# A minibinder against a putative homocitrate synthase

Our target was a putative homocitrate synthase protein from Nitrososphaerota.

Target sequence: MSIVYVLVACDVGLEKSVIDKLKSVDLVKDIIGVMGSYDILVKLESENSDDLKNIITSKIRKIPDIKTTLTLTVIESQE

Starting binder sequence: SREARLVRAFAPTAMNILRALARMPGVTPREARYLLRQMTRHFQRKNGISDRVAERAFDFTWRQFLRENQ

All the structures and outcomes here were computed rather than measured, so real binding may differ.

## The target's Thr73 strand and the loops at the site

We began with Q38F, in the binder's second helix, and predicted affinity fell below that of the starting design. The glutamine had rested against the target's Leu72 and Thr73, hydrogen bonding to both the backbone and the side chain of Thr73. Phenylalanine lay against Thr71 and Leu72 on the same strand, but its ring could make neither bond, which probably explained the loss. The start remained our working design.

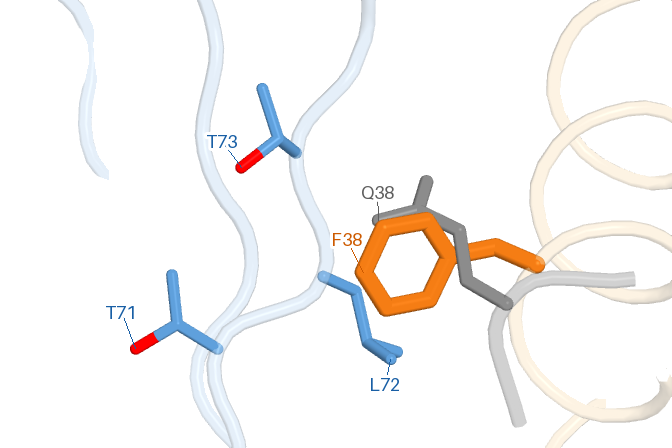
Q38F beside target Thr71, Leu72 and Thr73, with the old side chain in gray, the new one in orange and the target's residues in blue. The close-ups each come from a single predicted structure, whose polar contacts are dashed; the text counts only contacts that most of the models share.

For N16R, in the first helix, the computed call was far worse. Asparagine had sat against the target's Met35 and made a hydrogen bond to its backbone. With arginine, the model could not place the binder reliably, so we had no new contacts to inspect. Perhaps the long, charged side chain could not fit where a short amide had approached the loop. We kept asparagine.

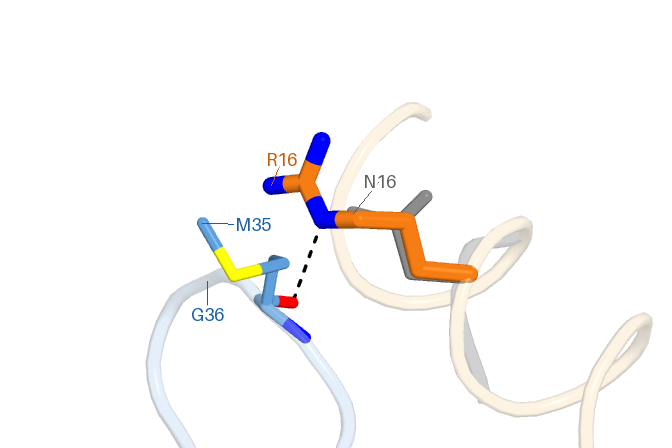
N16R with target Met35 and Gly36.

In this binder, T13V left predicted binding about where it was. Threonine, on the first helix, had hydrogen bonded to the target's Ser37, whereas valine, similar in shape but lacking the hydroxyl, only grazed it. Elsewhere, binder Leu35 reached target Val74, and binder Gln38 lost its bond to the side chain of target Thr73. Neither lost bond seemed essential, but the swap offered no gain and was not adopted.

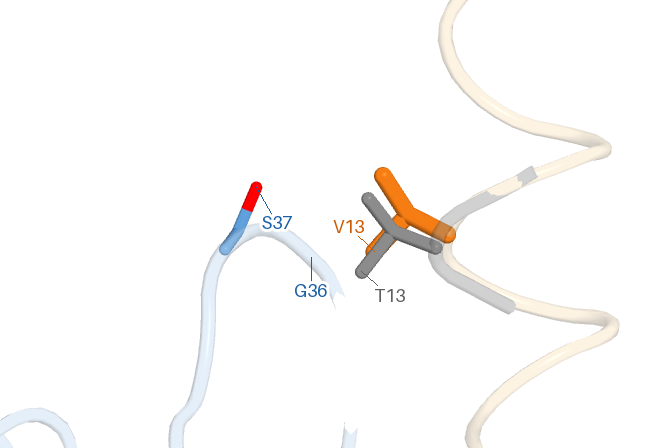
T13V near Gly36 and Ser37 of the target.

By the model's reckoning, the E31F variant was a far weaker binder than the working design. Glutamate, on the second helix, had leaned on the target's Val74, and with phenylalanine no dependable arrangement of the complex emerged. A rigid aromatic ring may have been too bulky here, though there were no contacts to confirm that. We set the swap aside.

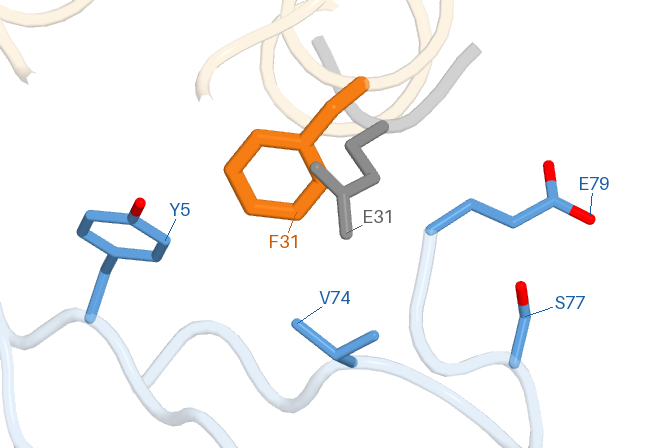
E31F with target Tyr5, Val74, Ser77 and Glu79.

Against the working design, Q38E likely lost on binding, according to the prediction. Glutamate only brushed the target's Leu72 and made neither of glutamine's bonds to target Thr73, and a new contact between binder Leu35 and target Val74 did not compensate. The two side chains have nearly the same shape, but a charged carboxylate cannot donate a hydrogen bond as an amide can. That suggested the strand needed a donor, and glutamine stayed.

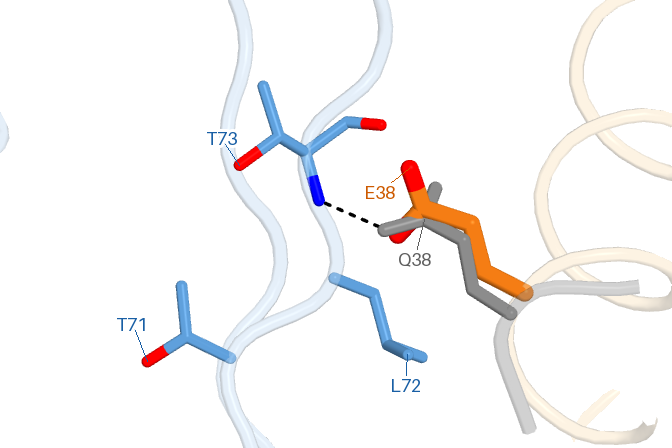
Q38E alongside target Thr71, Leu72 and Thr73.

## Along the binder's two helices

After I17V, modelled affinity stood about level with that of the working design. Both side chains reached from the first helix to the target's Leu7, so losing one carbon preserved that hydrophobic contact. Binder Tyr34 also picked up target Thr73, and binder Met39 picked up target Leu7, without evident benefit. We stayed with isoleucine.

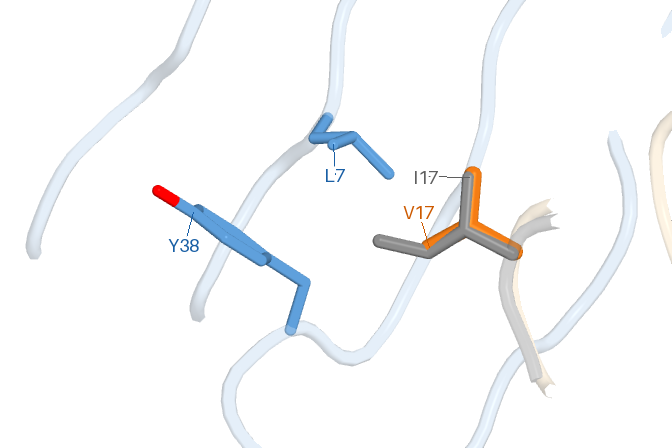
I17V with Leu7 and Tyr38 of the target.

The next step was Y34M, and the predicted verdict was better. On the second helix, methionine covered the same target residues as tyrosine had, Val74 and Ile75. A flexible, nonpolar chain may have fitted these branched side chains more comfortably than a stiff phenol ring, although the contacts alone did not explain the gain. Binder Gln38 again gave up its bond to the side chain of target Thr73. Y34M entered the working design.

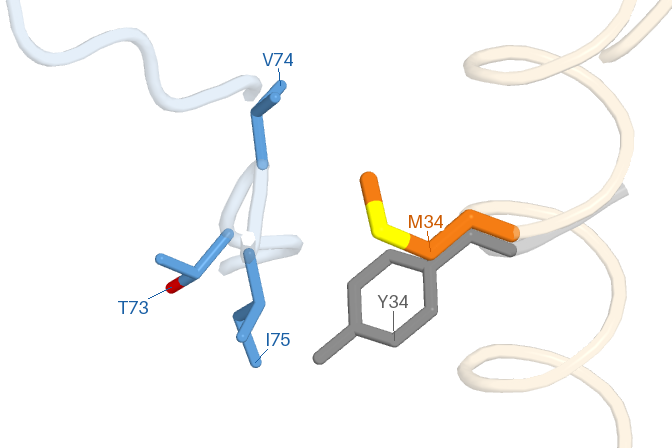
Y34M beside target Thr73, Val74 and Ile75.

In this new binder, A20Q was expected to reduce binding. The small alanine on the first helix had only skimmed the target's Ile32, Val34 and Leu41. Glutamine made fuller contact with Ile32 and Val34, but binder Arg23 lost target Ile32, and binder Met24 lost target Asp30. A larger, polar group over this hydrophobic patch seemed to come at its neighbours' expense, so we retained alanine.

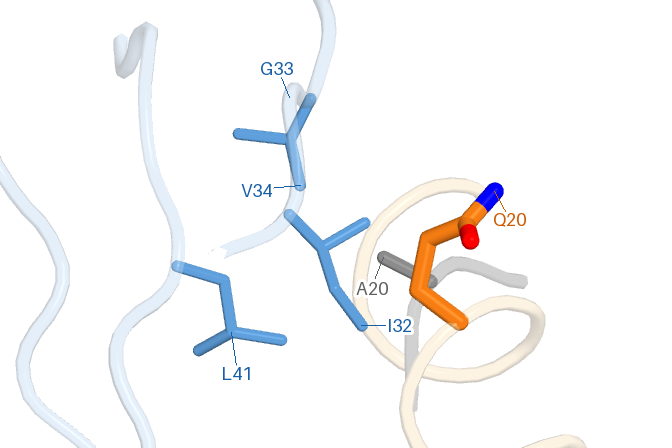
A20Q with target Ile32, Gly33, Val34 and Leu41.

The model judged the R30D variant about as good a binder as the working design. Arginine, early in the second helix, had made only glancing contact with the target's Ser77, and aspartate found no lasting partner. With so little contact to lose, even reversing the charge apparently mattered little. Arginine remained.

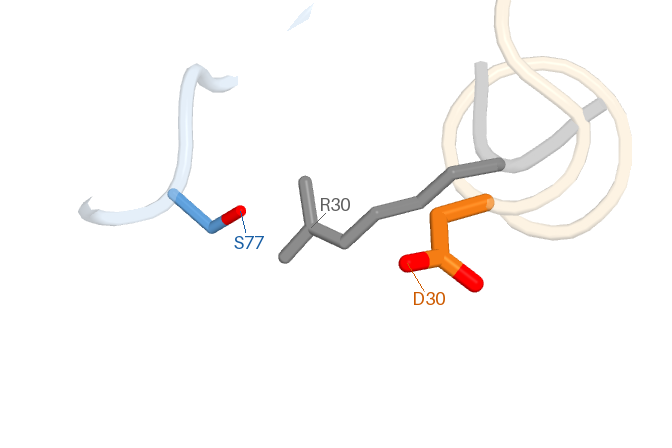
R30D near the target's Ser77.

Set against the working design, M39Y was a likely winner on predicted binding. Methionine, on the second helix, had touched the target's Leu72, while tyrosine settled against Leu70 on the same strand. Over on the first helix, binder Thr13 gained both packing and a hydrogen bond with target Ser37. The broad ring may have covered the leucine well, or helped seat the whole binder. We carried M39Y forward alongside Y34M.

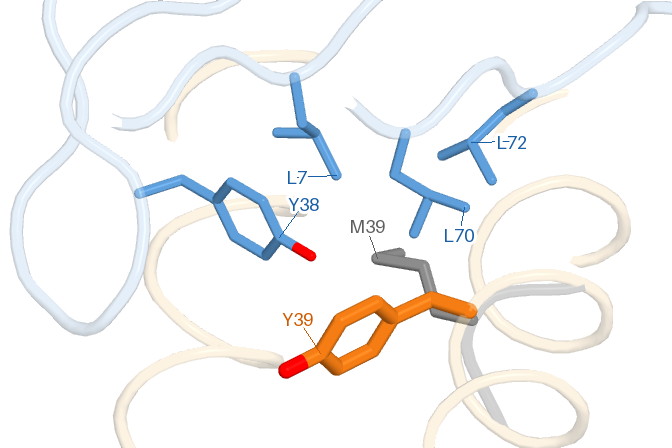
M39Y among target Leu7, Tyr38, Leu70 and Leu72.

## Around the target's Leu70, Met35 and Ile32

Computed affinity after H42W was roughly level with the working design's. Histidine and tryptophan both lay against the target's Leu70 from the second helix, and binder Leu35 added a contact with target Val74. The larger ring system found no further partner, which may be why it brought no advantage. We kept histidine.

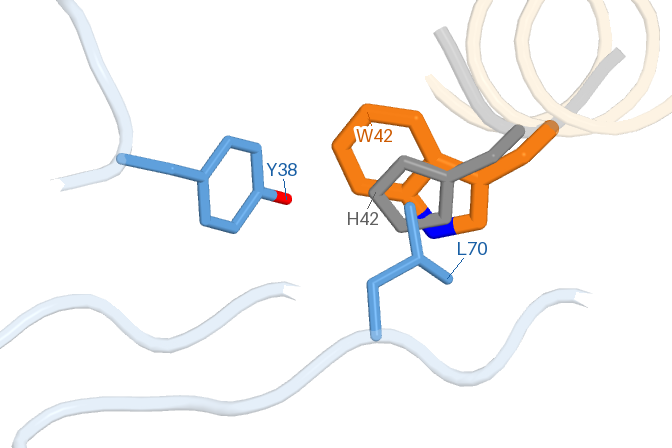
H42W with target Tyr38 and Leu70.

For N16T, the model's call was worse. Threonine touched the target's Val34 as well as Met35, but it lacked asparagine's hydrogen bond to the Met35 backbone, and binder Thr13 lost its packing against target Ser37. Threonine is polar too, yet its hydroxyl sits closer to the main chain and probably could not reach the same partner. Asparagine held its place.

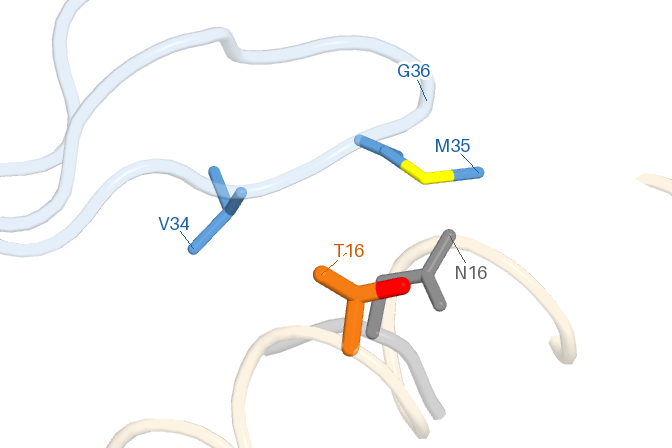
N16T beside target Val34, Met35 and Gly36.

In this binder, R23K made no appreciable difference to predicted binding. Lysine rested on the target's Ile32 from the first helix, just as arginine had. Both carry a positive charge on a long hydrocarbon stem, and that stem was presumably what suited the isoleucine. The working design kept arginine.

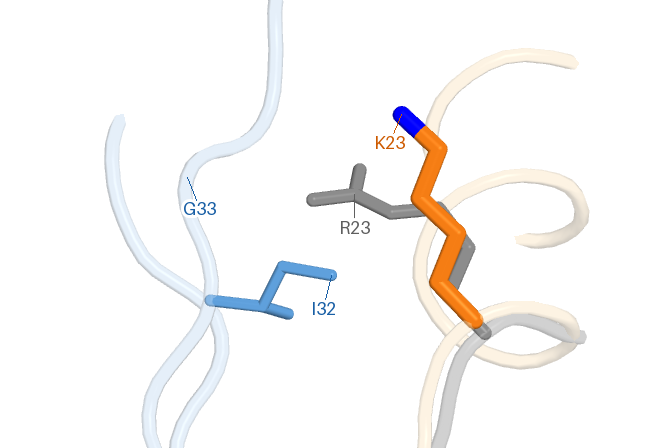
R23K with Ile32 and Gly33 of the target.

As the model saw it, the H42L variant bound about as well as the working design. Leucine maintained the contact with the target's Leu70, while binder Thr13 gained one with target Tyr38. Histidine, tryptophan and leucine had now fared alike, suggesting that this contact did not depend on an aromatic ring or a precise size. We did not take up the swap.

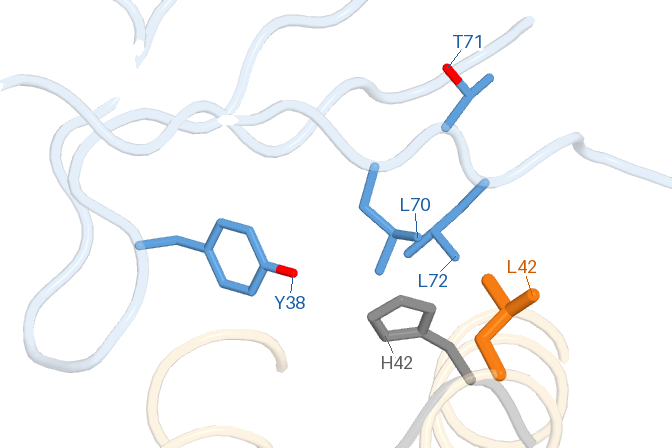
H42L near target Tyr38, Leu70, Thr71 and Leu72.

## The target's Leu72 to Glu76 stretch and Leu7

Compared with the working design, Q38M was predicted to lose on binding. Glutamine had been touching the target's Leu72 and bonding to the backbone of Thr73. Methionine fitted against both residues but gave up the bond, and new packing and a hydrogen bond between binder Glu31 and target Tyr5 did not rescue it. Aromatic, acidic and flexible nonpolar replacements had all lost that backbone bond and all fared worse, which pointed to it as the reason to keep glutamine.

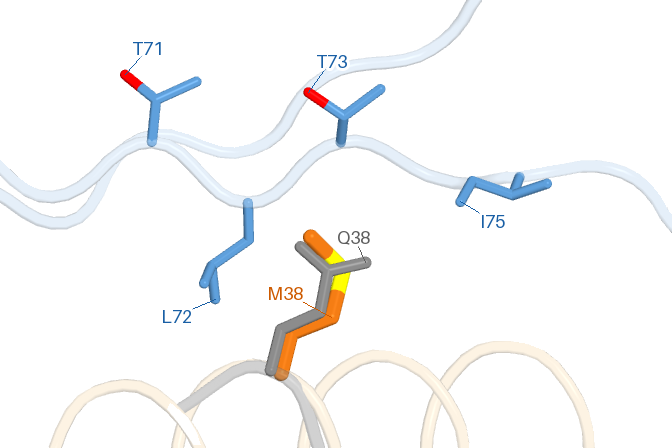
Q38M alongside target Thr71, Leu72, Thr73 and Ile75.

With E31I, expected affinity rose above that of the working design. Isoleucine met the target's Val74, as glutamate had, but offered it a wholly nonpolar surface. Binder Arg30 also formed a salt bridge with target Glu76, and binder Ala20 closed against target Ile32, while binder Thr13 lost packing with target Ser37. Given how phenylalanine had fared in the starting binder, this spot appeared to favor a compact hydrophobic group. E31I joined the working design.

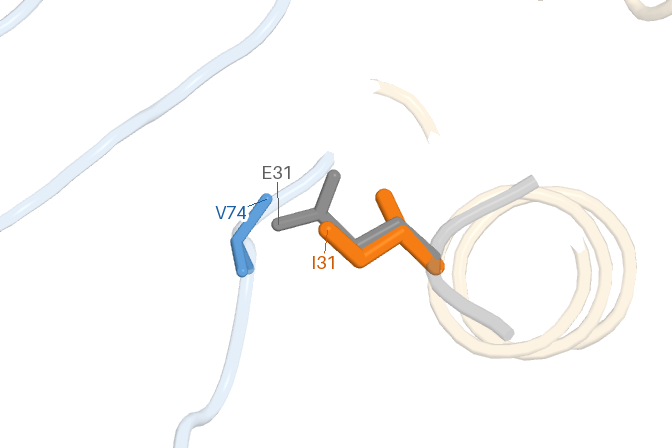
E31I beside the target's Val74.

We then came back to I17V, and the computed call was again no real difference. Valine preserved the contact with the target's Leu7, which binder Tyr39 now reached too. Binder Ala20 shifted from target Ile32 to Val34, and binder Thr13 lost its hydrogen bond to target Ser37. The smaller side chain had thus been tolerated in two backgrounds, and we left isoleucine in place.

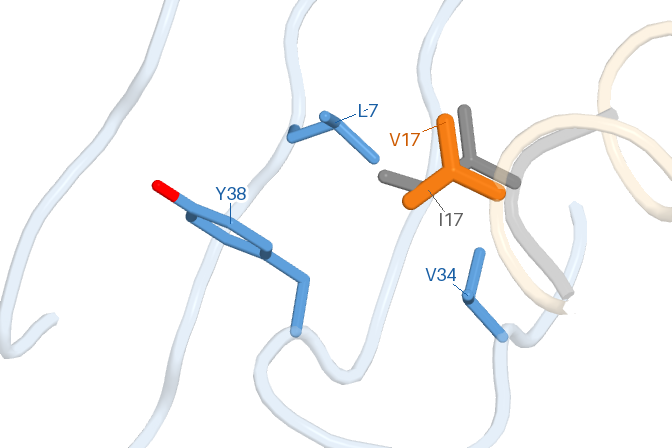
I17V with target Leu7, Val34 and Tyr38.

In this binder, M34Y was predicted to reduce binding sharply. The restored tyrosine still lay against the target's Val74 and Ile75, and binder Met24 even gained target Val42, so the contacts did not account for the drop. The direction agreed with the earlier step at this position, while the larger effect hinted that tyrosine was less compatible with the binder once Ile31 and Tyr39 were present. Methionine stayed.

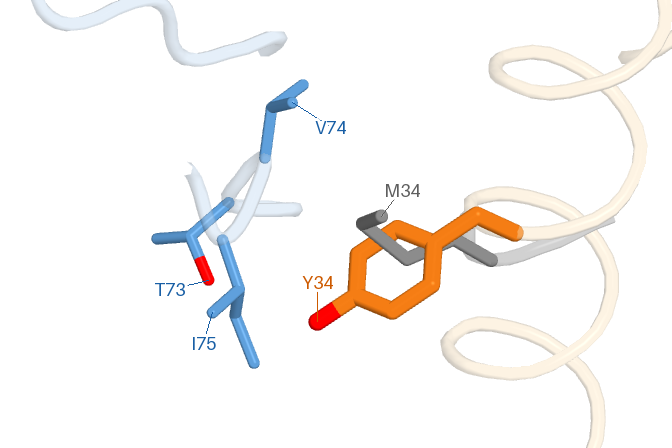
M34Y next to target Thr73, Val74 and Ile75.

## The whole interface

The best design overall carried E31I+Y34M+M39Y, all on the second helix. It was predicted to be far better than the start, and its interface was modelled with confidence.

Final binder sequence: SREARLVRAFAPTAMNILRALARMPGVTPRIARMLLRQYTRHFQRKNGISDRVAERAFDFTWRQFLRENQ

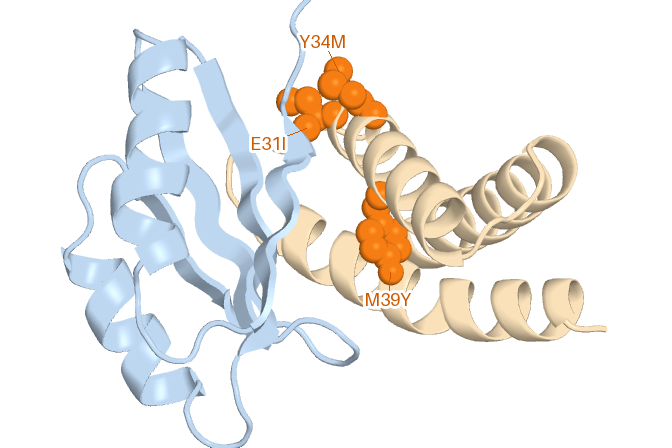
The final complex, with the target in pale blue, the binder in pale orange and the side chains changed by E31I+Y34M+M39Y as orange spheres.

So what did this target want from a binder? The predictions favored two amides that reached its backbone: binder Asn16 at target Met35, and binder Gln38 at target Thr73. Along the binder's second helix, they favored a compact hydrophobic residue at 31 against target Val74, flexible methionine at 34 against target Val74 and Ile75, and tyrosine at 39 against target Leu70.

On the binder's first helix, they preferred a small residue at 20, over target Ile32, and accepted either isoleucine or valine at 17, over target Leu7. Binder Leu21, Met24 and Leu35 gathered around target Tyr5 but were never varied, so their importance went untested. Binder positions 13, 23, 30 and 42 tolerated the swaps tried.

The predictions argued against replacing either amide, even with a residue that touched more of the target, and against phenylalanine at 31, tyrosine at 34 or glutamine at 20 in the binder. They favored keeping the backbone hydrogen bonds and matching the shape of each nearby side chain to the hydrophobic surface it faced.